# Nanobody substitutions against a DUF5511 family protein

Target, a DUF5511 family protein from the Terrabacteria group: MSKESAGNLYFIEFVDVSKQSIHLWDFIDNKKSIYIGTPEEIKFYNAAFEEAMEYNIYLFVEYDTDNKSIVH

Starting nanobody: QVQLQESGGGLVQAGGSLRLSCAASGSTSDIIGMGWYRQAPGKQRELVAVINENGTAYADSVKGRFTISRDNAKNTVYLQMDSLRPEDTAVYYCNAEVLAGTFRFYWGQGTQVTVSS

The predicted pose of the binder on its target:
Amino acid sequence: MSKESAGNLYFIEFVDVSKQSIHLWDFIDNKKSIYIGTPEEIKFYNAAFEEAMEYNIYLFVEYDTDNKSIVH
Amino acid sequence: QVQLQESGGGLVQAGGSLRLSCAASGSTSDIIGMGWYRQAPGKQRELVAVINENGTAYADSVKGRFTISRDNAKNTVYLQMDSLRPEDTAVYYCNAEVLAGTFRFYWGQGTQVTVSS
């Protein structure tokens, strides 16, 4: 059995600016992943995460586990 | 810009069923996920279900009773709600998450679901 998926349903659990990391949780497979980003990426996702938290919503992203990148 | 139109709410007896619909229009190609949230009086809005191209997820309180699905041809998501309970009483909001340069979150105006015992 093989499957190919460019992304999966992940949400941003939190952003750690001091470590330049985005902590992701896959609701479907119950897996956690850590994405190390550039300063620009961390600034972008931290702002989006803070907005999502203000409205008490989950911020979902597509995460490509093969390439270890957030799909834009 | 994305606009969301909900329908299907109403009054139903406990144990009954309802099907909510949410039709998306506008710049729908940038939608990366859609879902349903609900808010009961005096409570914070909570996630009910979410769907994207790779799967679905549900709040523990609705697993096995609610099913989210999508008709890509119509840009419409559905929430089938079975075995309804009085605690499911809430305003249900459709949500779309859009990524086009920045993240944007779009909401419907909400549809009331009332489950009487």

The site spanned a target helix bearing Phe44, Tyr45, Ala48 and Ala52, the stretch from Ile57 to Glu62, and a patch around Leu9 and Phe27. The binder's CDR3 lay against the helix, CDR2 faced the patch, and framework residues Tyr37, Leu47 and Trp107 met the stretch between them. Residues are numbered sequentially along each chain, not by an antibody scheme.

All structures and outcomes here were computed, not measured. Each candidate was built on the best design so far and compared with it.

## Phe103 to His

The binder's Phe103, in CDR3, packed against target Phe44, Tyr45, Ala48 and Leu59. Changing it to His was predicted to reduce affinity. No reliable pose emerged, but a smaller, more polar ring probably suited this hydrophobic pocket poorly.

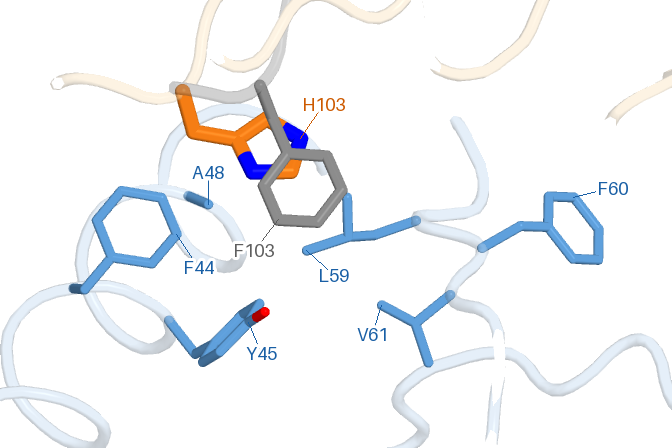
Phe103 to His, with the old side chain gray, the new one orange, and target residues including Phe44, Tyr45 and Leu59 blue. These views use one predicted model apiece and draw its polar contacts as dashes; only those that persist from model to model count as bonds in the text.

## Glu97 to Ser, Leu99 to Phe, Thr102 to Ile and Phe103 to Asp

In CDR3, Glu97 packed against target Phe60 and hydrogen-bonded to its backbone, Leu99 met target His72, Thr102 grazed target Phe44, and Phe103 filled its pocket. This candidate was a weaker predicted binder. Its placement was uncertain. Burying a charged Asp could have been costly, though no substitution was isolated.

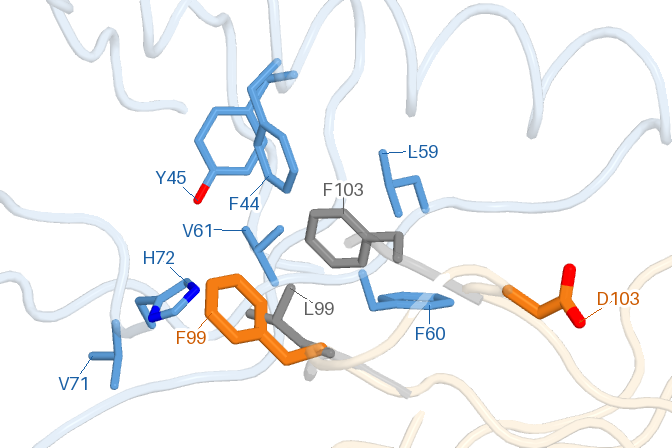
Phe103 to Asp and Leu99 to Phe, laid onto the earlier pose near target Phe44, Leu59 and His72.

## Thr56 to Ile, Leu99 to Met, Gly101 to Ser and Phe103 to Leu

Thr56, in CDR2, brushed target Leu9 and Ile28, and Gly101 skimmed target Phe44 near the Leu99 and Phe103 contacts. With all these substitutions introduced, binding was expected to weaken. The model gave no dependable pose. Losing the aromatic ring at 103 was one possible cause.

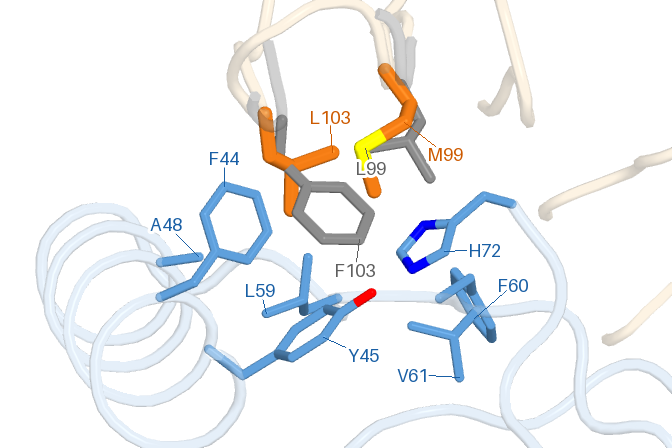
Phe103 to Leu and Leu99 to Met, with target Phe44, Tyr45 and His72.

## Ala57 to Leu and Phe105 to Leu

Ala57, in CDR2, rested on target Phe27, while Phe105, in CDR3, covered target Ala52, Ile57 and Leu59. With both changed to Leu, the binder was predicted to hold the target more loosely. The complex was poorly defined, so crowding at 57 and reduced coverage at 105 both remained possible.

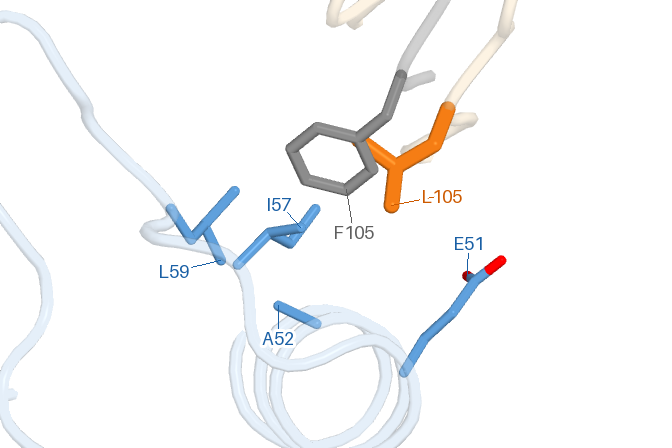
Phe105 to Leu, with target Glu51, Ala52, Ile57 and Leu59.

## Leu99 to Thr

Leu99 lay against target His72. The prediction for Thr was that binding deteriorated. No trustworthy pose was available to explain this, although the position may have preferred a nonpolar side chain to one bearing a hydroxyl.

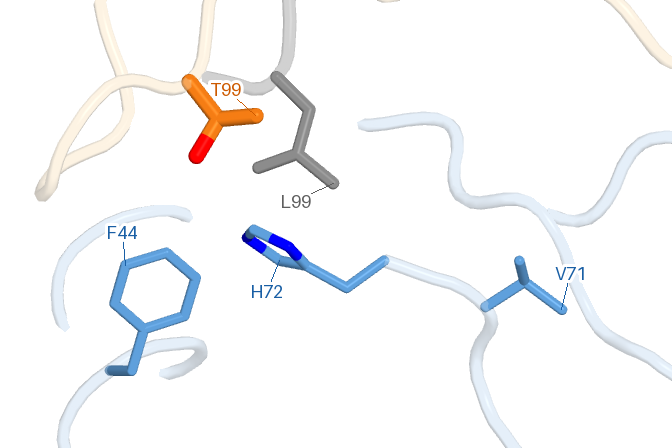
Leu99 to Thr, with target Phe44, Val71 and His72.

## Asn54 to Asp and Phe105 to Glu

Asn54, in CDR2, hydrogen-bonded to target Ser5 and packed against target Gly7 and Asn8, while Phe105 covered its hydrophobic patch. The pair of substitutions was predicted to lower affinity. The pose was unresolved, but the new acids might have been repelled by target Glu62 and Glu51.

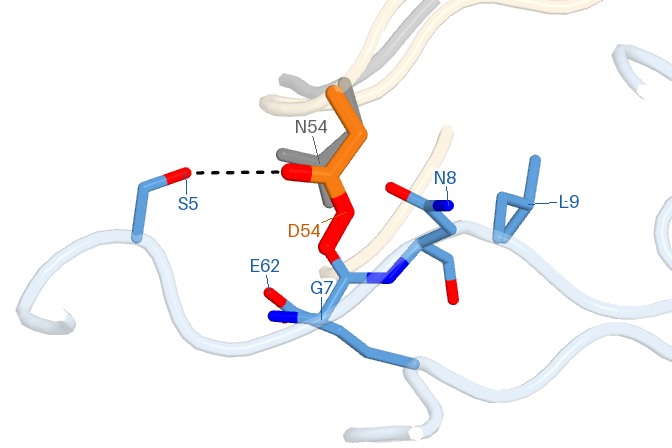
Asn54 to Asp, with target Ser5, Gly7, Asn8 and Glu62.

## Asn54 to Asp, Glu97 to Ile, Gly101 to Arg and Phe105 to Val

Asn54 bonded to target Ser5 and Glu97 to the target Phe60 backbone, while Gly101 grazed the helix and Phe105 packed against it. This candidate was modelled as a weaker binder. It could not be placed reliably. Ile cannot form a side-chain hydrogen bond and Val covers less than Phe, so several causes were plausible.

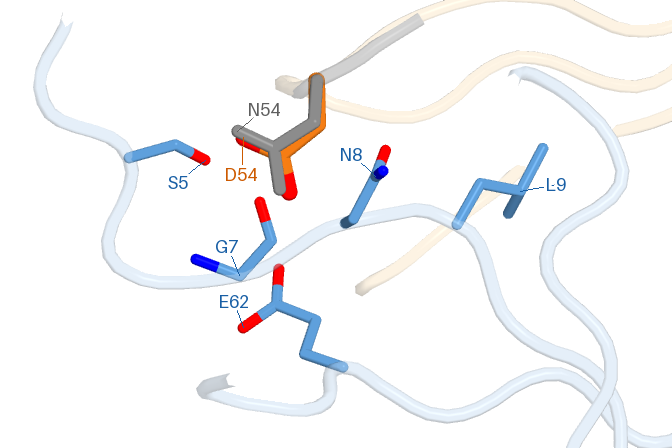
Asn54 to Asp, laid onto the earlier pose near target Ser5, Asn8 and Glu62.

## Gly55 to Ala

Gly55, in CDR2, made only glancing contact with target Leu9 and Ile28. With Ala introduced, binding was expected to stay about the same. The methyl group packed against target Leu9, the binder's Leu99 reached target Phe44, and its Glu53 no longer sat close to the like-charged target Glu62. These shifts apparently amounted to little, and the starting design was kept.

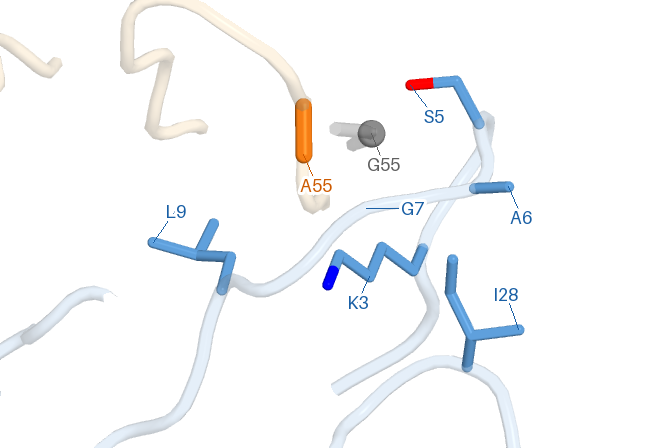
Gly55 to Ala, with target Gly7, Leu9 and Ile28.

## Leu99 to Val and Phe103 to Tyr

Leu99 touched target His72, and Phe103 occupied the pocket by target Phe44. With Val and Tyr in place, the binder was predicted to hold the target as before. Tyr103 kept the same partners, while Val99 left target His72 and only brushed target Phe44. The pocket seemed to accept either large ring, and the His72 contact looked dispensable. Neither substitution was carried forward.

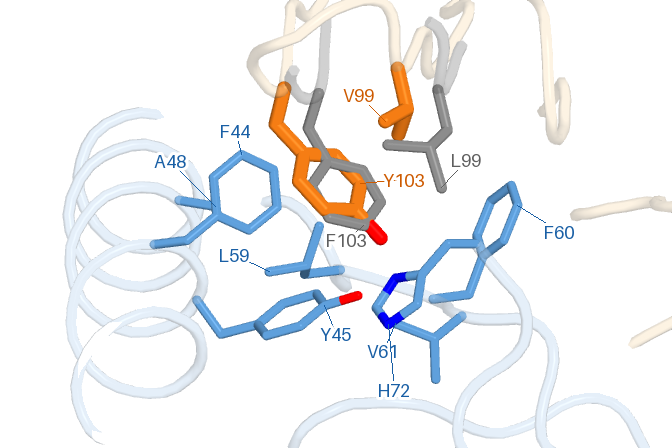
Phe103 to Tyr and Leu99 to Val, with target Phe44, Tyr45 and His72.

## Glu53 to Ser and Gly55 to Gln

Glu53, in CDR2, sat near the negative charge of target Glu62, and Gly55 scarcely met target Leu9 and Ile28. The computed verdict was that binding improved, making this the best design so far.

Ser53 removed the like-charge pairing. Gln55 packed against target Asn8 and Leu9, and hydrogen-bonded to Asn8 and the target backbone at Gly7 and Leu9. The binder's Tyr37 also gained packing against target Tyr58. Reduced repulsion and an amide long enough to reach the backbone may both have helped.

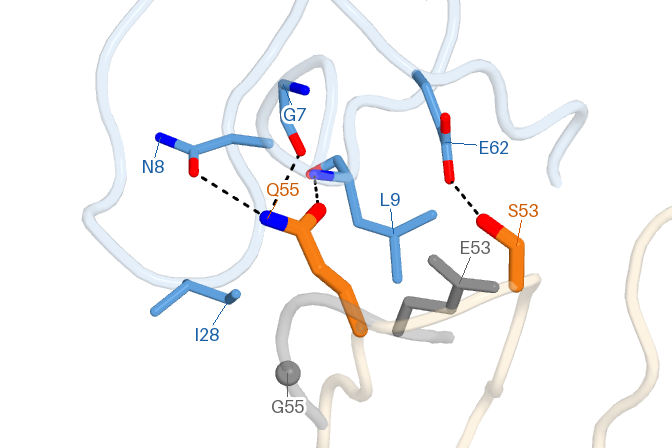
Gly55 to Gln and Glu53 to Ser, with target Gly7, Asn8, Leu9 and Glu62.

## Tyr58 to Glu and Glu97 to Tyr

The binder's Tyr58, in CDR2, grazed target Phe27, and its Glu97 hydrogen-bonded to the target Phe60 backbone. These substitutions were predicted to reduce affinity sharply. No credible pose resulted. A bulky ring at 97 may have broken the backbone bond, though the added charge at 58 could also have mattered.

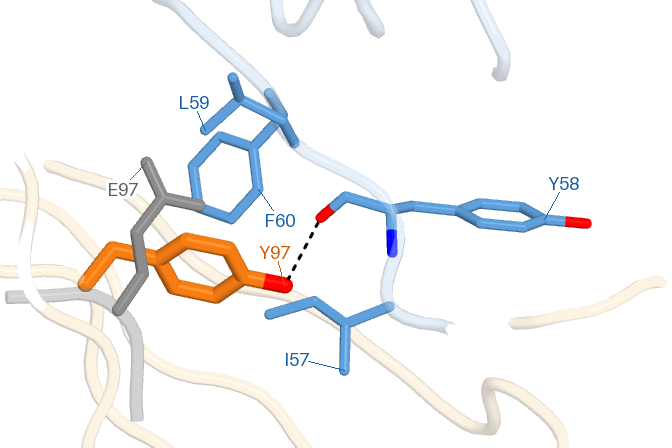
Glu97 to Tyr, with target Ile57, Tyr58, Leu59 and Phe60.

## Asn52 to Gln and Phe103 to Leu

Asn52, in CDR2, packed against target Leu9, and Phe103 sat in its pocket. This candidate was a much weaker predicted binder. Without a settled pose, the effect of a longer amide at 52 could not be separated from that of losing the ring at 103.

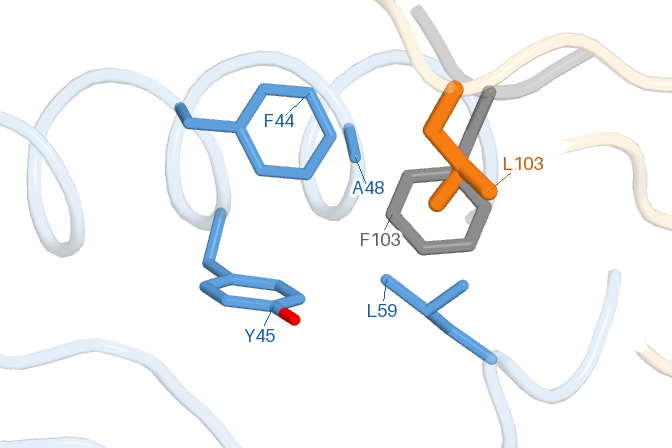
Phe103 to Leu, with target Phe44, Tyr45, Ala48 and Leu59.

## Asn54 to Arg, Thr56 to Ala, Thr102 to Arg and Phe103 to Tyr

By now Asn54 only skimmed target Glu62. Thr56 brushed target Leu9 and Ile28, Thr102 grazed target Phe44, and Phe103 filled its pocket. With these substitutions introduced, binding was expected to improve, and all were carried forward.

Arg54 formed a salt bridge with target Glu62, Tyr103 kept the pocket contacts, and Ala56 and Arg102 made little contact. The binder's Ala57 and Asn95 gained packing against target Ile28 and Ile57 respectively, and its Trp107 bonded to the target Tyr55 backbone. Gln55 lost its bonds to target Asn8 and Leu9. Positive charge plausibly suited this acidic target, but no single substitution could be credited.

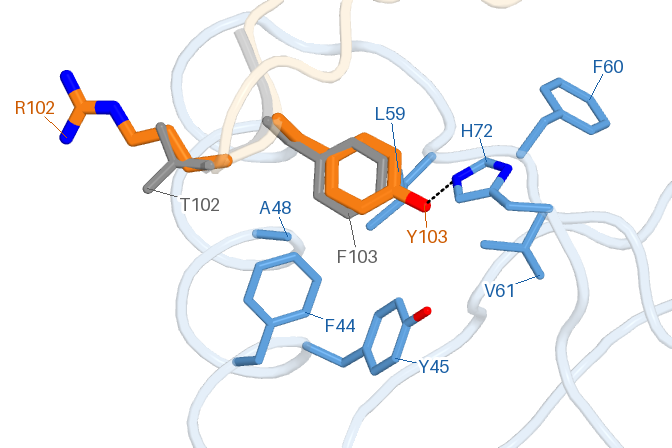
Phe103 to Tyr and Thr102 to Arg, with target Phe44, Tyr45, Ala48 and Leu59.

## Asn52 to Ile

Asn52 now lay in light contact with target Leu9 and Glu62. With Ile in its place, the binder was predicted to hold the target far more loosely.

Ile52 packed against target Leu9 and Phe60, and the binder's Arg45 bonded to the target Tyr55 backbone. However, the Arg54 salt bridge disappeared, as did the packing of Ala57 on target Ile28 and of Glu97 on target Phe60. The branched, nonpolar side chain seemed to gain local contact by disturbing its neighbours.

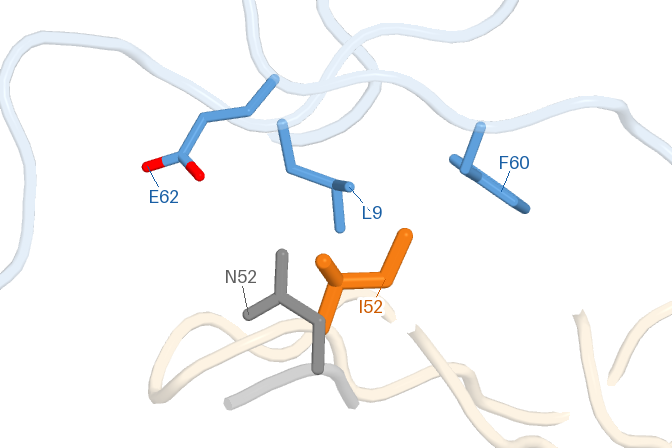
Asn52 to Ile, with target Leu9, Phe60 and Glu62.

## Phe105 to Ile

Phe105 spanned target Glu51, Ala52, Tyr55, Ile57 and Leu59. The prediction for Ile was that binding deteriorated greatly.

Ile105 lost target Ala52 and Leu59. Contacts shifted elsewhere too: the binder's Val50 and Leu99 gained packing, but its Tyr37 stopped packing against target Tyr58, and its Leu47 against target Phe60. The broad ring probably helped seat the whole binder, consistent with the poorer predictions for candidates carrying Leu, Glu or Val here.

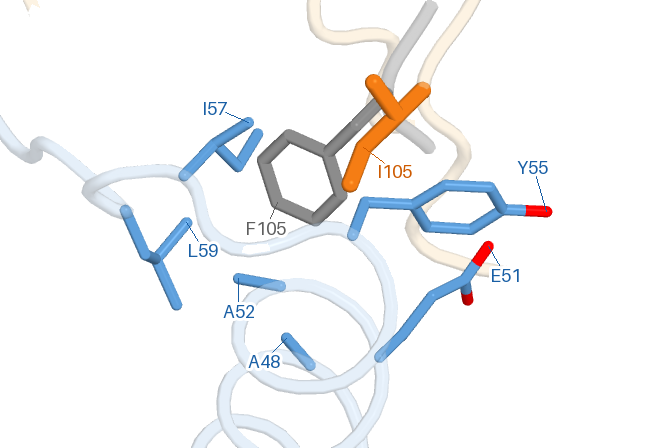
Phe105 to Ile, with target Glu51, Ala52, Tyr55, Ile57 and Leu59.

## Ala57 to Gly

The binder's Ala57 packed against target Phe27 and Ile28. Changing it to Gly was predicted to enhance affinity, and this became the best design so far. Gly57 only brushed target Leu9, Phe27 and Ile28, and the Arg54 salt bridge was lost, so these contacts did not explain the gain. Extra room or flexibility may have let CDR2 settle better.

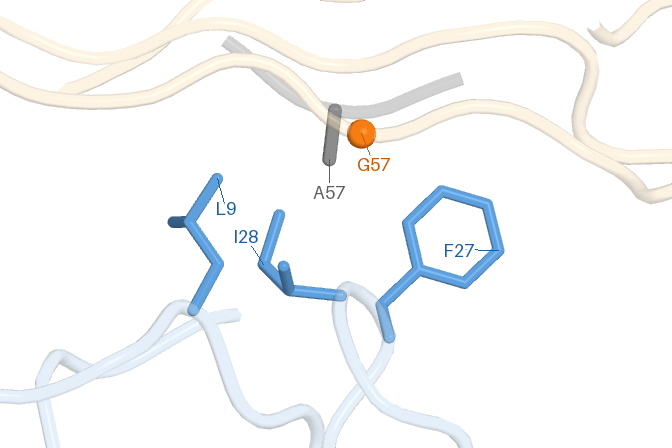
Ala57 to Gly, with target Leu9, Phe27 and Ile28.

## Ala56 to Met and Glu97 to Leu

Ala56 lightly touched target Leu9 and Ile28, while Glu97 packed against target Phe60 and bonded to its backbone. This candidate was modelled as a far weaker binder. Its pose was uncertain. Leu could not have kept the hydrogen bond, though Met may also have crowded CDR2.

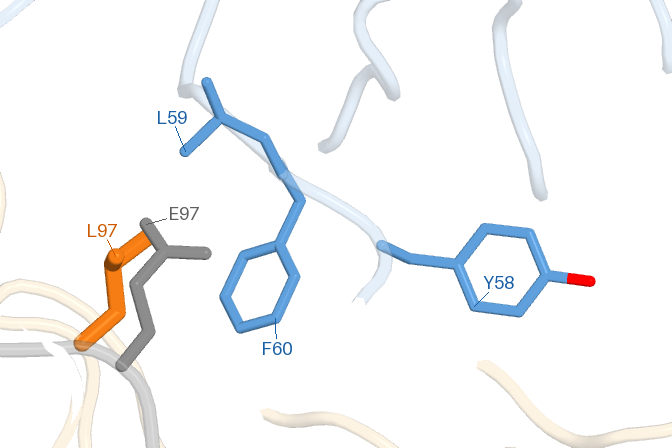
Glu97 to Leu, with target Tyr58, Leu59 and Phe60.

## The final design

Best design overall: QVQLQESGGGLVQAGGSLRLSCAASGSTSDIIGMGWYRQAPGKQRELVAVINSRQAGYADSVKGRFTISRDNAKNTVYLQMDSLRPEDTAVYYCNAEVLAGRYRFYWGQGTQVTVSS

It carried Glu53 to Ser, Asn54 to Arg, Gly55 to Gln, Thr56 to Ala, Ala57 to Gly, Thr102 to Arg and Phe103 to Tyr. It was predicted to bind far better than the start, with a confidently modelled interface. Here Arg102 formed a salt bridge with target Glu51, Asn52 hydrogen-bonded to target Glu62, Gln55 again bonded to target Asn8 and Leu9, and Arg54 packed against target Ala6.

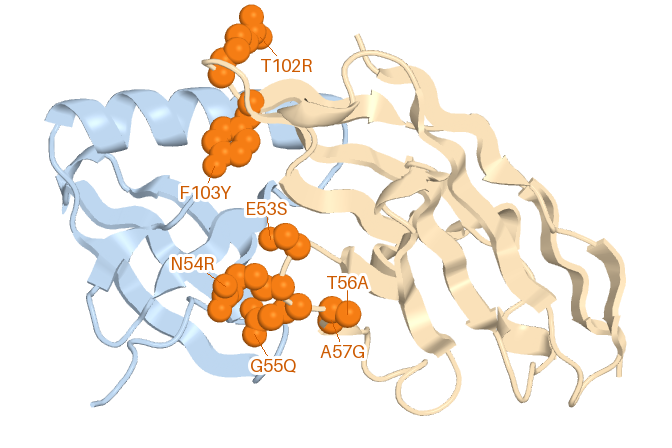
The final complex, with the target pale blue, the binder pale orange, and side chains that differ from the start as orange spheres.

## What the target wants from a binder

The predictions favored large aromatic rings in CDR3: Phe or Tyr at 103 for the pocket by target Phe44, and Phe at 105 across target Ala52, Ile57 and Leu59. They also favored keeping Glu97 against the target Phe60 backbone, although it was never changed alone. Framework residues Tyr37, Leu47 and Trp107 supported the interface throughout but were not varied.

In CDR2, the predictions favored Asn at 52, Gly at 57, and Gln at 55 reaching toward target Asn8 and Leu9. Ser53, Arg54 and Arg102 suited the acidic surface around target Glu51 and Glu62, though each arrived with other substitutions. The predictions argued against smaller or charged replacements for the aromatic rings, Thr at 99, Ile at 52 and, less certainly, added acids near the target's glutamates.